Researcher: The surface our nanobody is to cover is a face of β-strands, a neighbouring loop and the C-terminal tail of a MoaD/ThiS family protein from Cellvibrionales.

The target sequence is: MINLLFFGRLGDFAKNVPDTIDASTPREIIEFLQQDFPILAAELRDPHVLIAVNKSIADWDSELTDDCEVAFLPPVTGG

The starting nanobody is: QVQLQESGGGLVQAGGSLRLSCAASGNIDSSAAVGWYRQAPGKEREFVAAIWEEDFPIYADSVKGRFTISRDNAKNTVYLQMNSLKPEDTAVYYCASSGNHYWGQGTQVTVSS

Modeller: Structures and outcomes here are computed, not measured: each substitution's effect is inferred from how a structure prediction rates the interface. Numbering is sequential along each chain, with no antibody scheme. Substitutions are always in the binder, and each mutant is compared with the template, the best design so far.

Researcher: If I introduce Phe56Glu and Tyr59Ile in CDR2, does predicted binding go down?

Modeller: The starting design has no reliable placement, so neither old residue has known contacts. Yes, it drops. The mutant has no reliable placement either, so contacts cannot explain why.

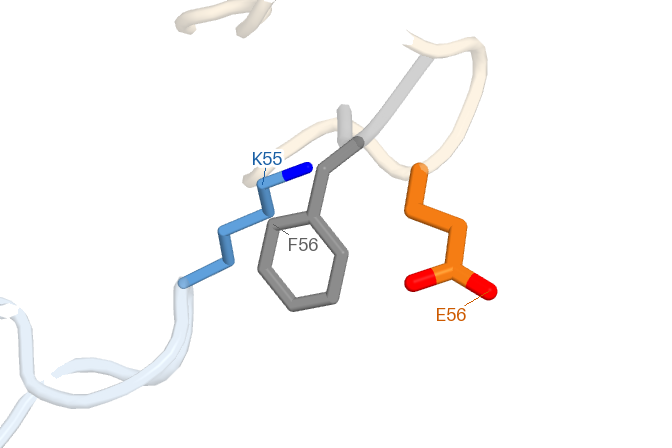
Phe56Glu near target Lys55, with the old binder laid onto the new pose; in close-ups the old side chain is gray, the new one orange and target residues blue. Here and below, any dashes link polar atoms that lie close in one sampled model; the text goes by what most predictions agree on, which may be fewer bonds.

Researcher: Suppose someone swaps in Trp52Tyr, at another CDR2 position without known contacts. Is that a predicted upgrade?

Modeller: Yes, a large one, and this becomes the template. The binder now settles into place, with Tyr52 against target Phe7, Leu73, Pro74 and Val76, and hydrogen-bonded to the Pro74 backbone. The smaller ring probably fits this hydrophobic patch better, with its hydroxyl as an anchor.

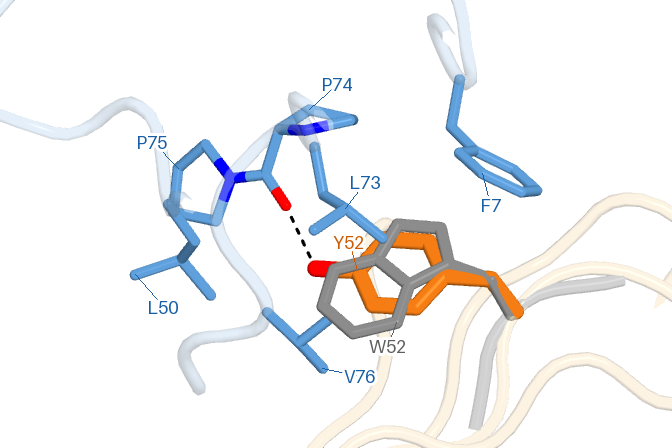
Trp52Tyr with target Phe7, Leu73, Pro74 and Val76.

Researcher: What happens if we go with Phe56Leu and, in CDR3, Ser98Thr?

Modeller: Phe56 lies across target Leu5, Phe7, Lys55, Glu69, Ala71 and Leu73, while Ser98 has no consistent partner. Predicted binding gets much weaker, and the placement is lost. Leucine may be unable to cover what the flat ring does, though the paired change prevents firm blame.

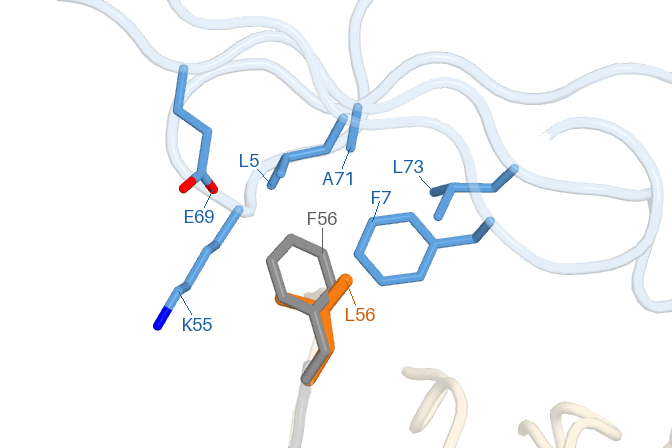
Phe56Leu with target Leu5, Phe7, Ala71 and Leu73.

Researcher: Tighter or looser after Ala33Asp, in CDR1, with Tyr52Lys?

Modeller: Ala33 grazes target Val76, and Tyr52 holds the patch around Pro74. Far looser, in the prediction, with no dependable pose. Both substitutions put charge beside hydrophobic groups, so either could be responsible.

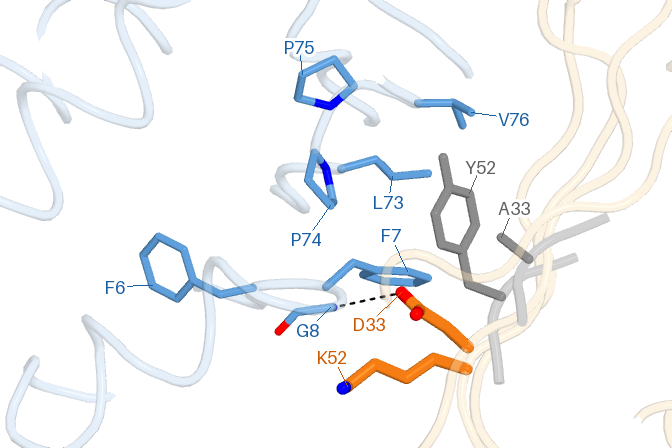
Tyr52Lys and Ala33Asp with target Phe7, Leu73, Pro74 and Val76.

Researcher: Gain, loss or no change from Tyr52Arg with Ala96Pro?

Modeller: These replace the same tyrosine and a CDR3 alanine resting on target Thr77. A large predicted loss, with the docking now uncertain. Arginine may suit the nonpolar patch poorly, and proline may distort the base of CDR3.

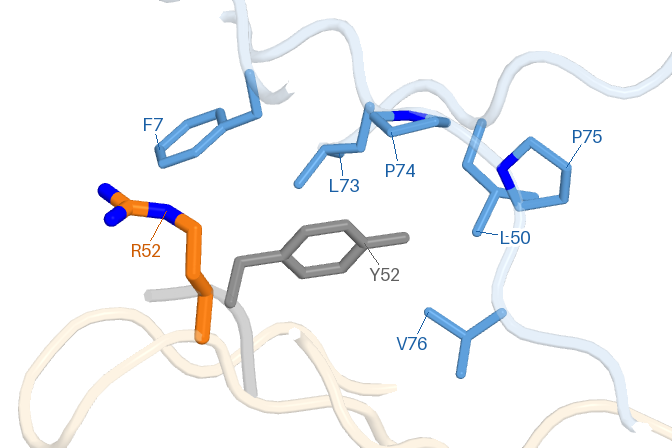
Tyr52Arg, laid onto the earlier design's pose, with target Phe7, Leu73, Pro74 and Val76.

Researcher: Claim: the mutant with Phe56Leu and Ile58Val binds about as well as the template. True or false?

Modeller: Phe56 spans the strands, and its CDR2 neighbour Ile58 meets target Ala52, Lys55, Ile57 and Leu73. False; it is predicted to bind far worse and has no settled position. Phe56Leu is common to two large losses, which casts suspicion on it without isolating it.

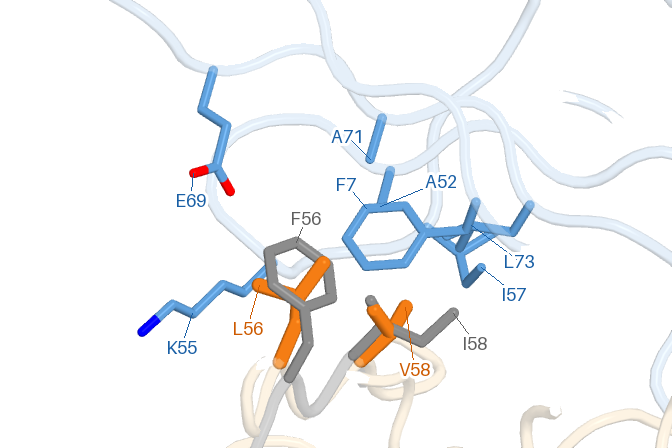
Phe56Leu and Ile58Val with target Phe7, Ala52, Ile57 and Leu73.

Researcher: If I introduce Ala33Phe alone, where alanine just brushes target Val76, does binding go down?

Modeller: Yes, predicted binding drops sharply, and no convincing complex forms. A light contact need not mean spare room: the ring probably crowds the target's tail or the binder's own residues.

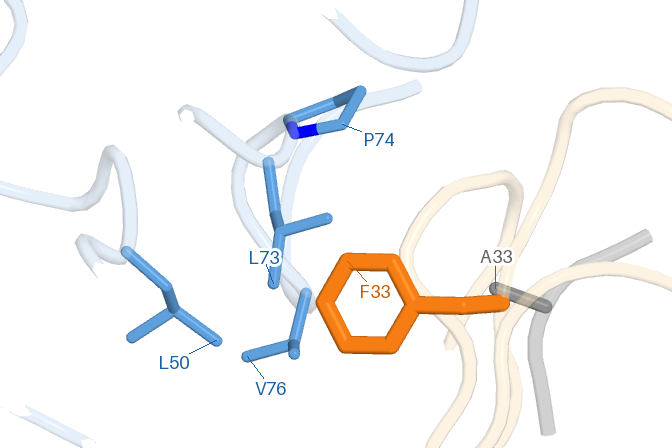
Ala33Phe with target Leu50, Leu73, Pro74 and Val76.

Researcher: Would Ala33Leu with Pro57Asp be an upgrade?

Modeller: Ala33 has that light contact with target Val76, and Pro57 in CDR2 skims target Lys55. No, a large predicted downgrade, without a trustworthy pose. Asp57 may contribute, but all three larger replacements for Ala33 accompany losses, suggesting little space there.

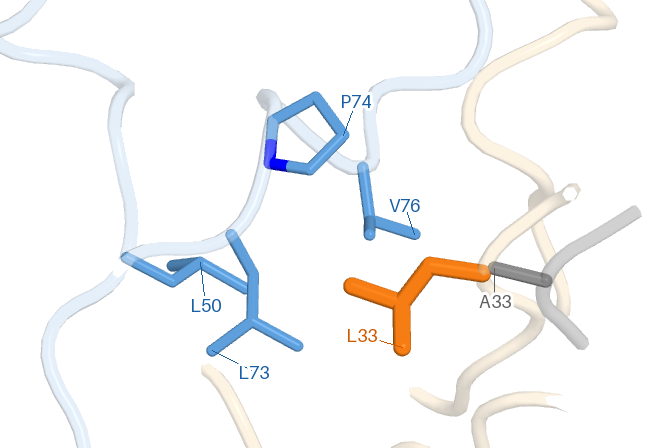
Ala33Leu with target Leu50, Leu73, Pro74 and Val76.

Researcher: What happens with Ile58Leu, at the residue lying against target Ala52, Lys55, Ile57 and Leu73?

Modeller: Predicted binding gets much weaker, and the binder loses its seat. The two residues are equally large and similarly hydrophobic, so shape is the likely cause. Isoleucine branches at the β-carbon, whereas leucine carries its bulk farther out.

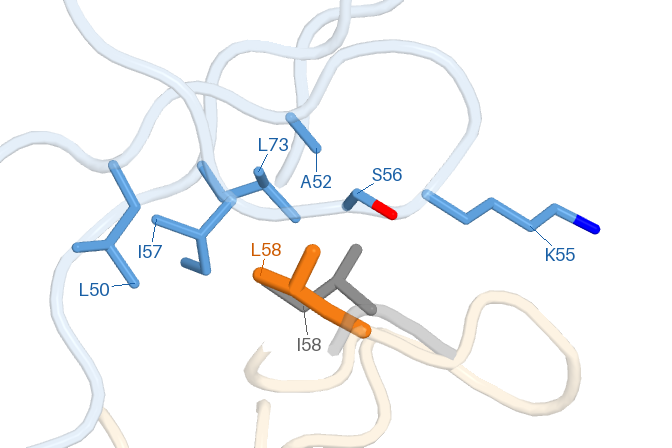
Ile58Leu with target Ala52, Lys55, Ile57 and Leu73.

Researcher: Tighter or looser after Asn100Thr, where the CDR3 asparagine grazes target Thr77, Gly78 and Gly79?

Modeller: Neither, really, in the prediction, so the template stays. Thr100 still brushes target Thr77 and Gly78, while binder Ala96 loses its contact with Thr77. These contacts seem to contribute little.

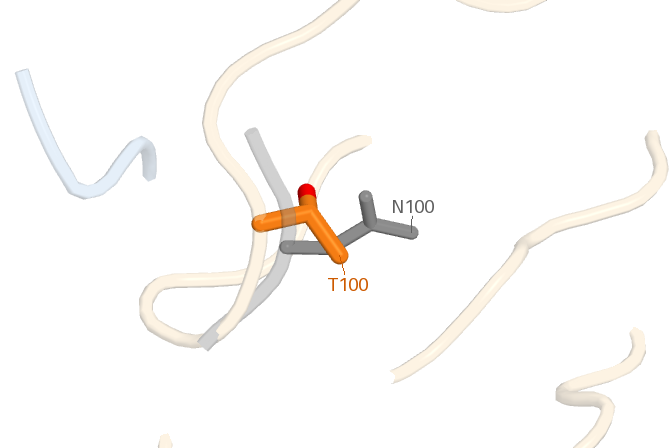
Asn100Thr, with no target residue close enough to be drawn.

Researcher: Gain, loss or no change from Tyr52Phe?

Modeller: Tyr52 contacts target Phe7, Leu73, Pro74 and Val76, with a hydrogen bond to the Pro74 backbone. A predicted loss. Phe52 keeps Leu73, Pro74 and Val76 but gives up Phe7 and the hydrogen bond. The ring seems enough to hold a pose, with the hydroxyl securing the fit.

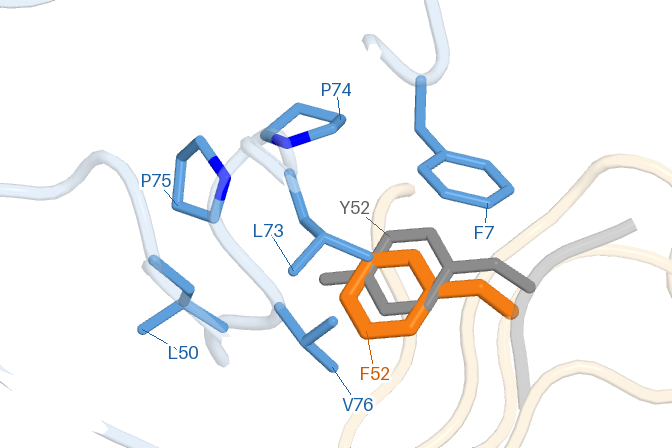
Tyr52Phe with target Phe7, Leu73, Pro74 and Val76.

Researcher: Claim: the mutant with Pro57Gly and Gly99Leu binds about as well as the template. True or false?

Modeller: Pro57 only skims target Lys55, and Gly99 in CDR3 has no regular partner. False; it is predicted to bind better, and both substitutions enter the template. Gly57 still skims Lys55 and Leu99 finds no lasting contact, so contacts don't explain the gain. Altered loop flexibility might, but neither substitution can be credited alone.

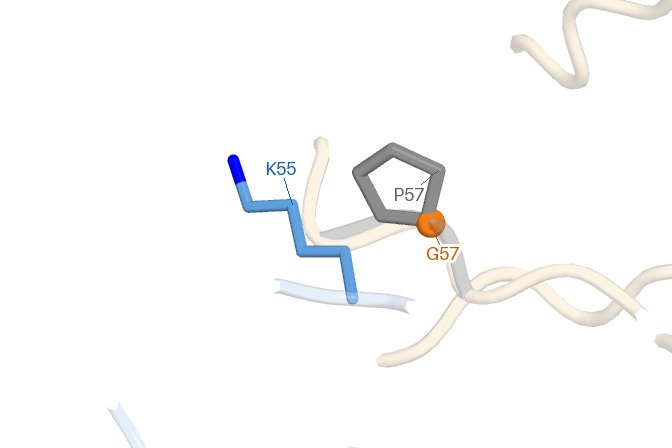
Pro57Gly with target Lys55.

Researcher: If I introduce His101Asp, where the CDR3 histidine lightly touches target Gly78 and Gly79, does binding go down?

Modeller: No, predicted binding holds steady, and we keep the template. Asp101 brushes the same glycines, so this peripheral position appears to tolerate a negative charge.

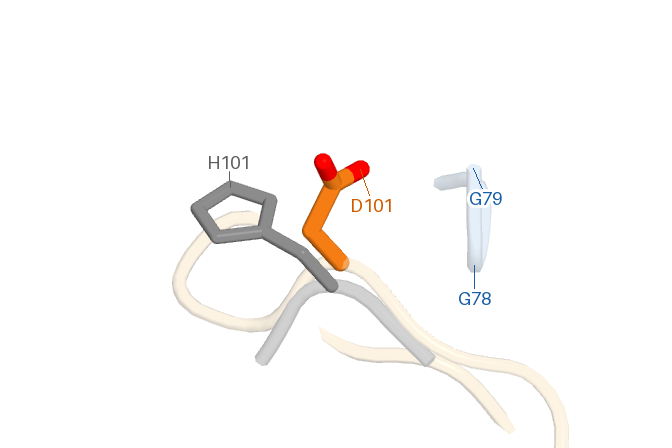
His101Asp with target Gly78 and Gly79.

Researcher: Suppose someone swaps in Glu53Phe, where the CDR2 glutamate leans on target Phe7. An upgrade?

Modeller: No, a large predicted downgrade. Phe53 also lies against Phe7, so the contacts don't account for it. The position may be partly exposed and better served by a flexible, polar side chain.

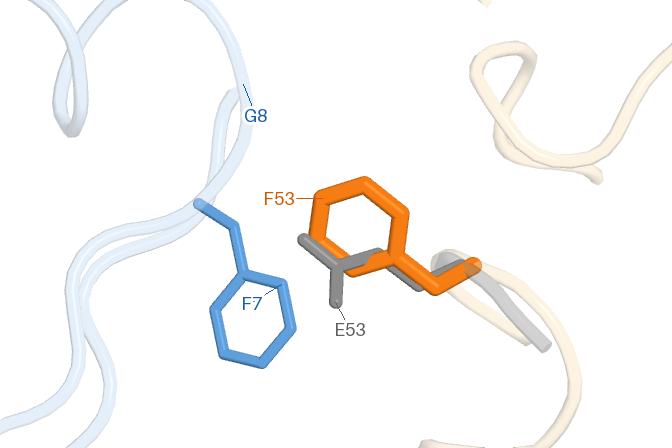
Glu53Phe with target Phe7 and Gly8.

Researcher: What happens with Ile58Val alone? In this template, Ile58 meets target Ala52, Lys55 and Leu73.

Modeller: Nothing really; predicted binding is roughly unchanged, and the template stays. Val58 keeps those partners and adds target Ile57. Valine shares isoleucine's β-branch, which may be what leucine lacks. This also points toward Phe56Leu in the earlier pair, although the template has since changed.

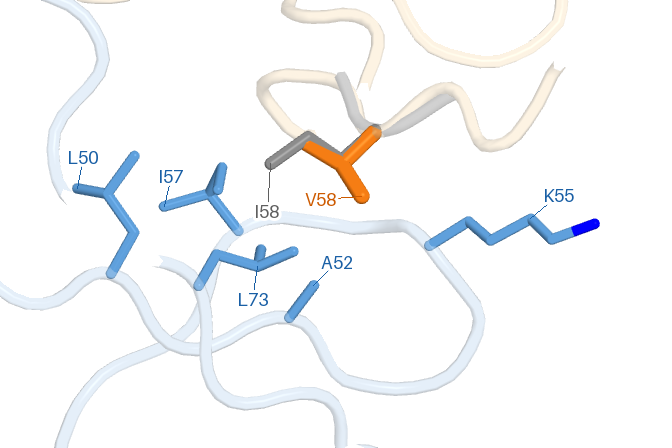
Ile58Val with target Ala52, Lys55, Ile57 and Leu73.

Researcher: Tighter or looser after Asn100Ser, with Asn100 now grazing target Thr77 and Gly78?

Modeller: Neither, by the prediction. Ser100 brushes target Gly78 and Gly79 instead, and small polar residues seem interchangeable here.

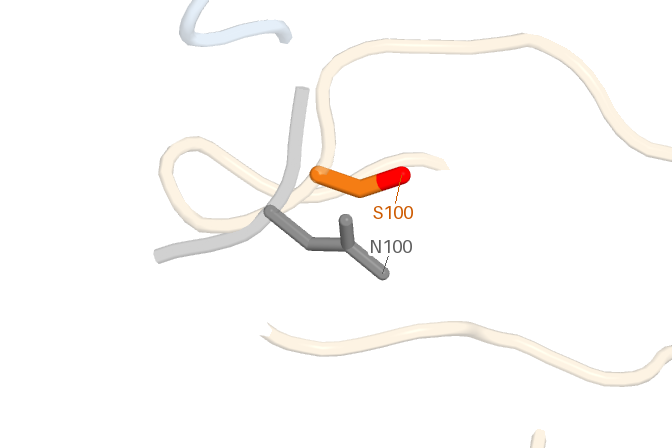
Asn100Ser, with no target residue close enough to be drawn.

Researcher: Which design comes out best overall?

Modeller: The template carrying Trp52Tyr, Pro57Gly and Gly99Leu. It is predicted to bind far better than the start, with moderate confidence in its interface.

Its sequence is: QVQLQESGGGLVQAGGSLRLSCAASGNIDSSAAVGWYRQAPGKEREFVAAIYEEDFGIYADSVKGRFTISRDNAKNTVYLQMNSLKPEDTAVYYCASSLNHYWGQGTQVTVSS

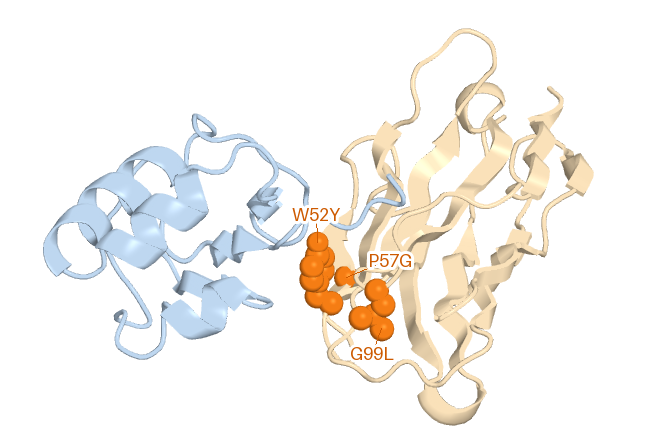
The final complex, with the target pale blue, the binder pale orange and side chains that differ from the start as orange spheres.

Researcher: So what does this target want from a binder?

Modeller: The predictions favor a CDR2 fitted closely to the hydrophobic strand face. That means tyrosine at binder position 52, for its ring and its hydrogen bond to target Pro74; a β-branched isoleucine or valine at 58; and probably phenylalanine at 56. They also favor keeping Ala33 and Glu53, and pairing Gly57 with Leu99.

Around that core, binder Tyr59 makes backbone hydrogen bonds with target Lys55 and Ile57, Phe47 rests on Ile57, and Lys64 hydrogen-bonds to Asn54 and Ser56. Binder Tyr37, Ala96, Tyr102 and Trp103 hold the target's tail from Val76 to Gly78. None of these supporting residues is changed on its own, so their importance is less certain. Binder positions 100 and 101 tolerate the polar replacements tried.

The predictions argue against bulk at 33, phenylalanine at 53, leucine at 58 and, less conclusively, leucine at 56 or a charged residue at 52.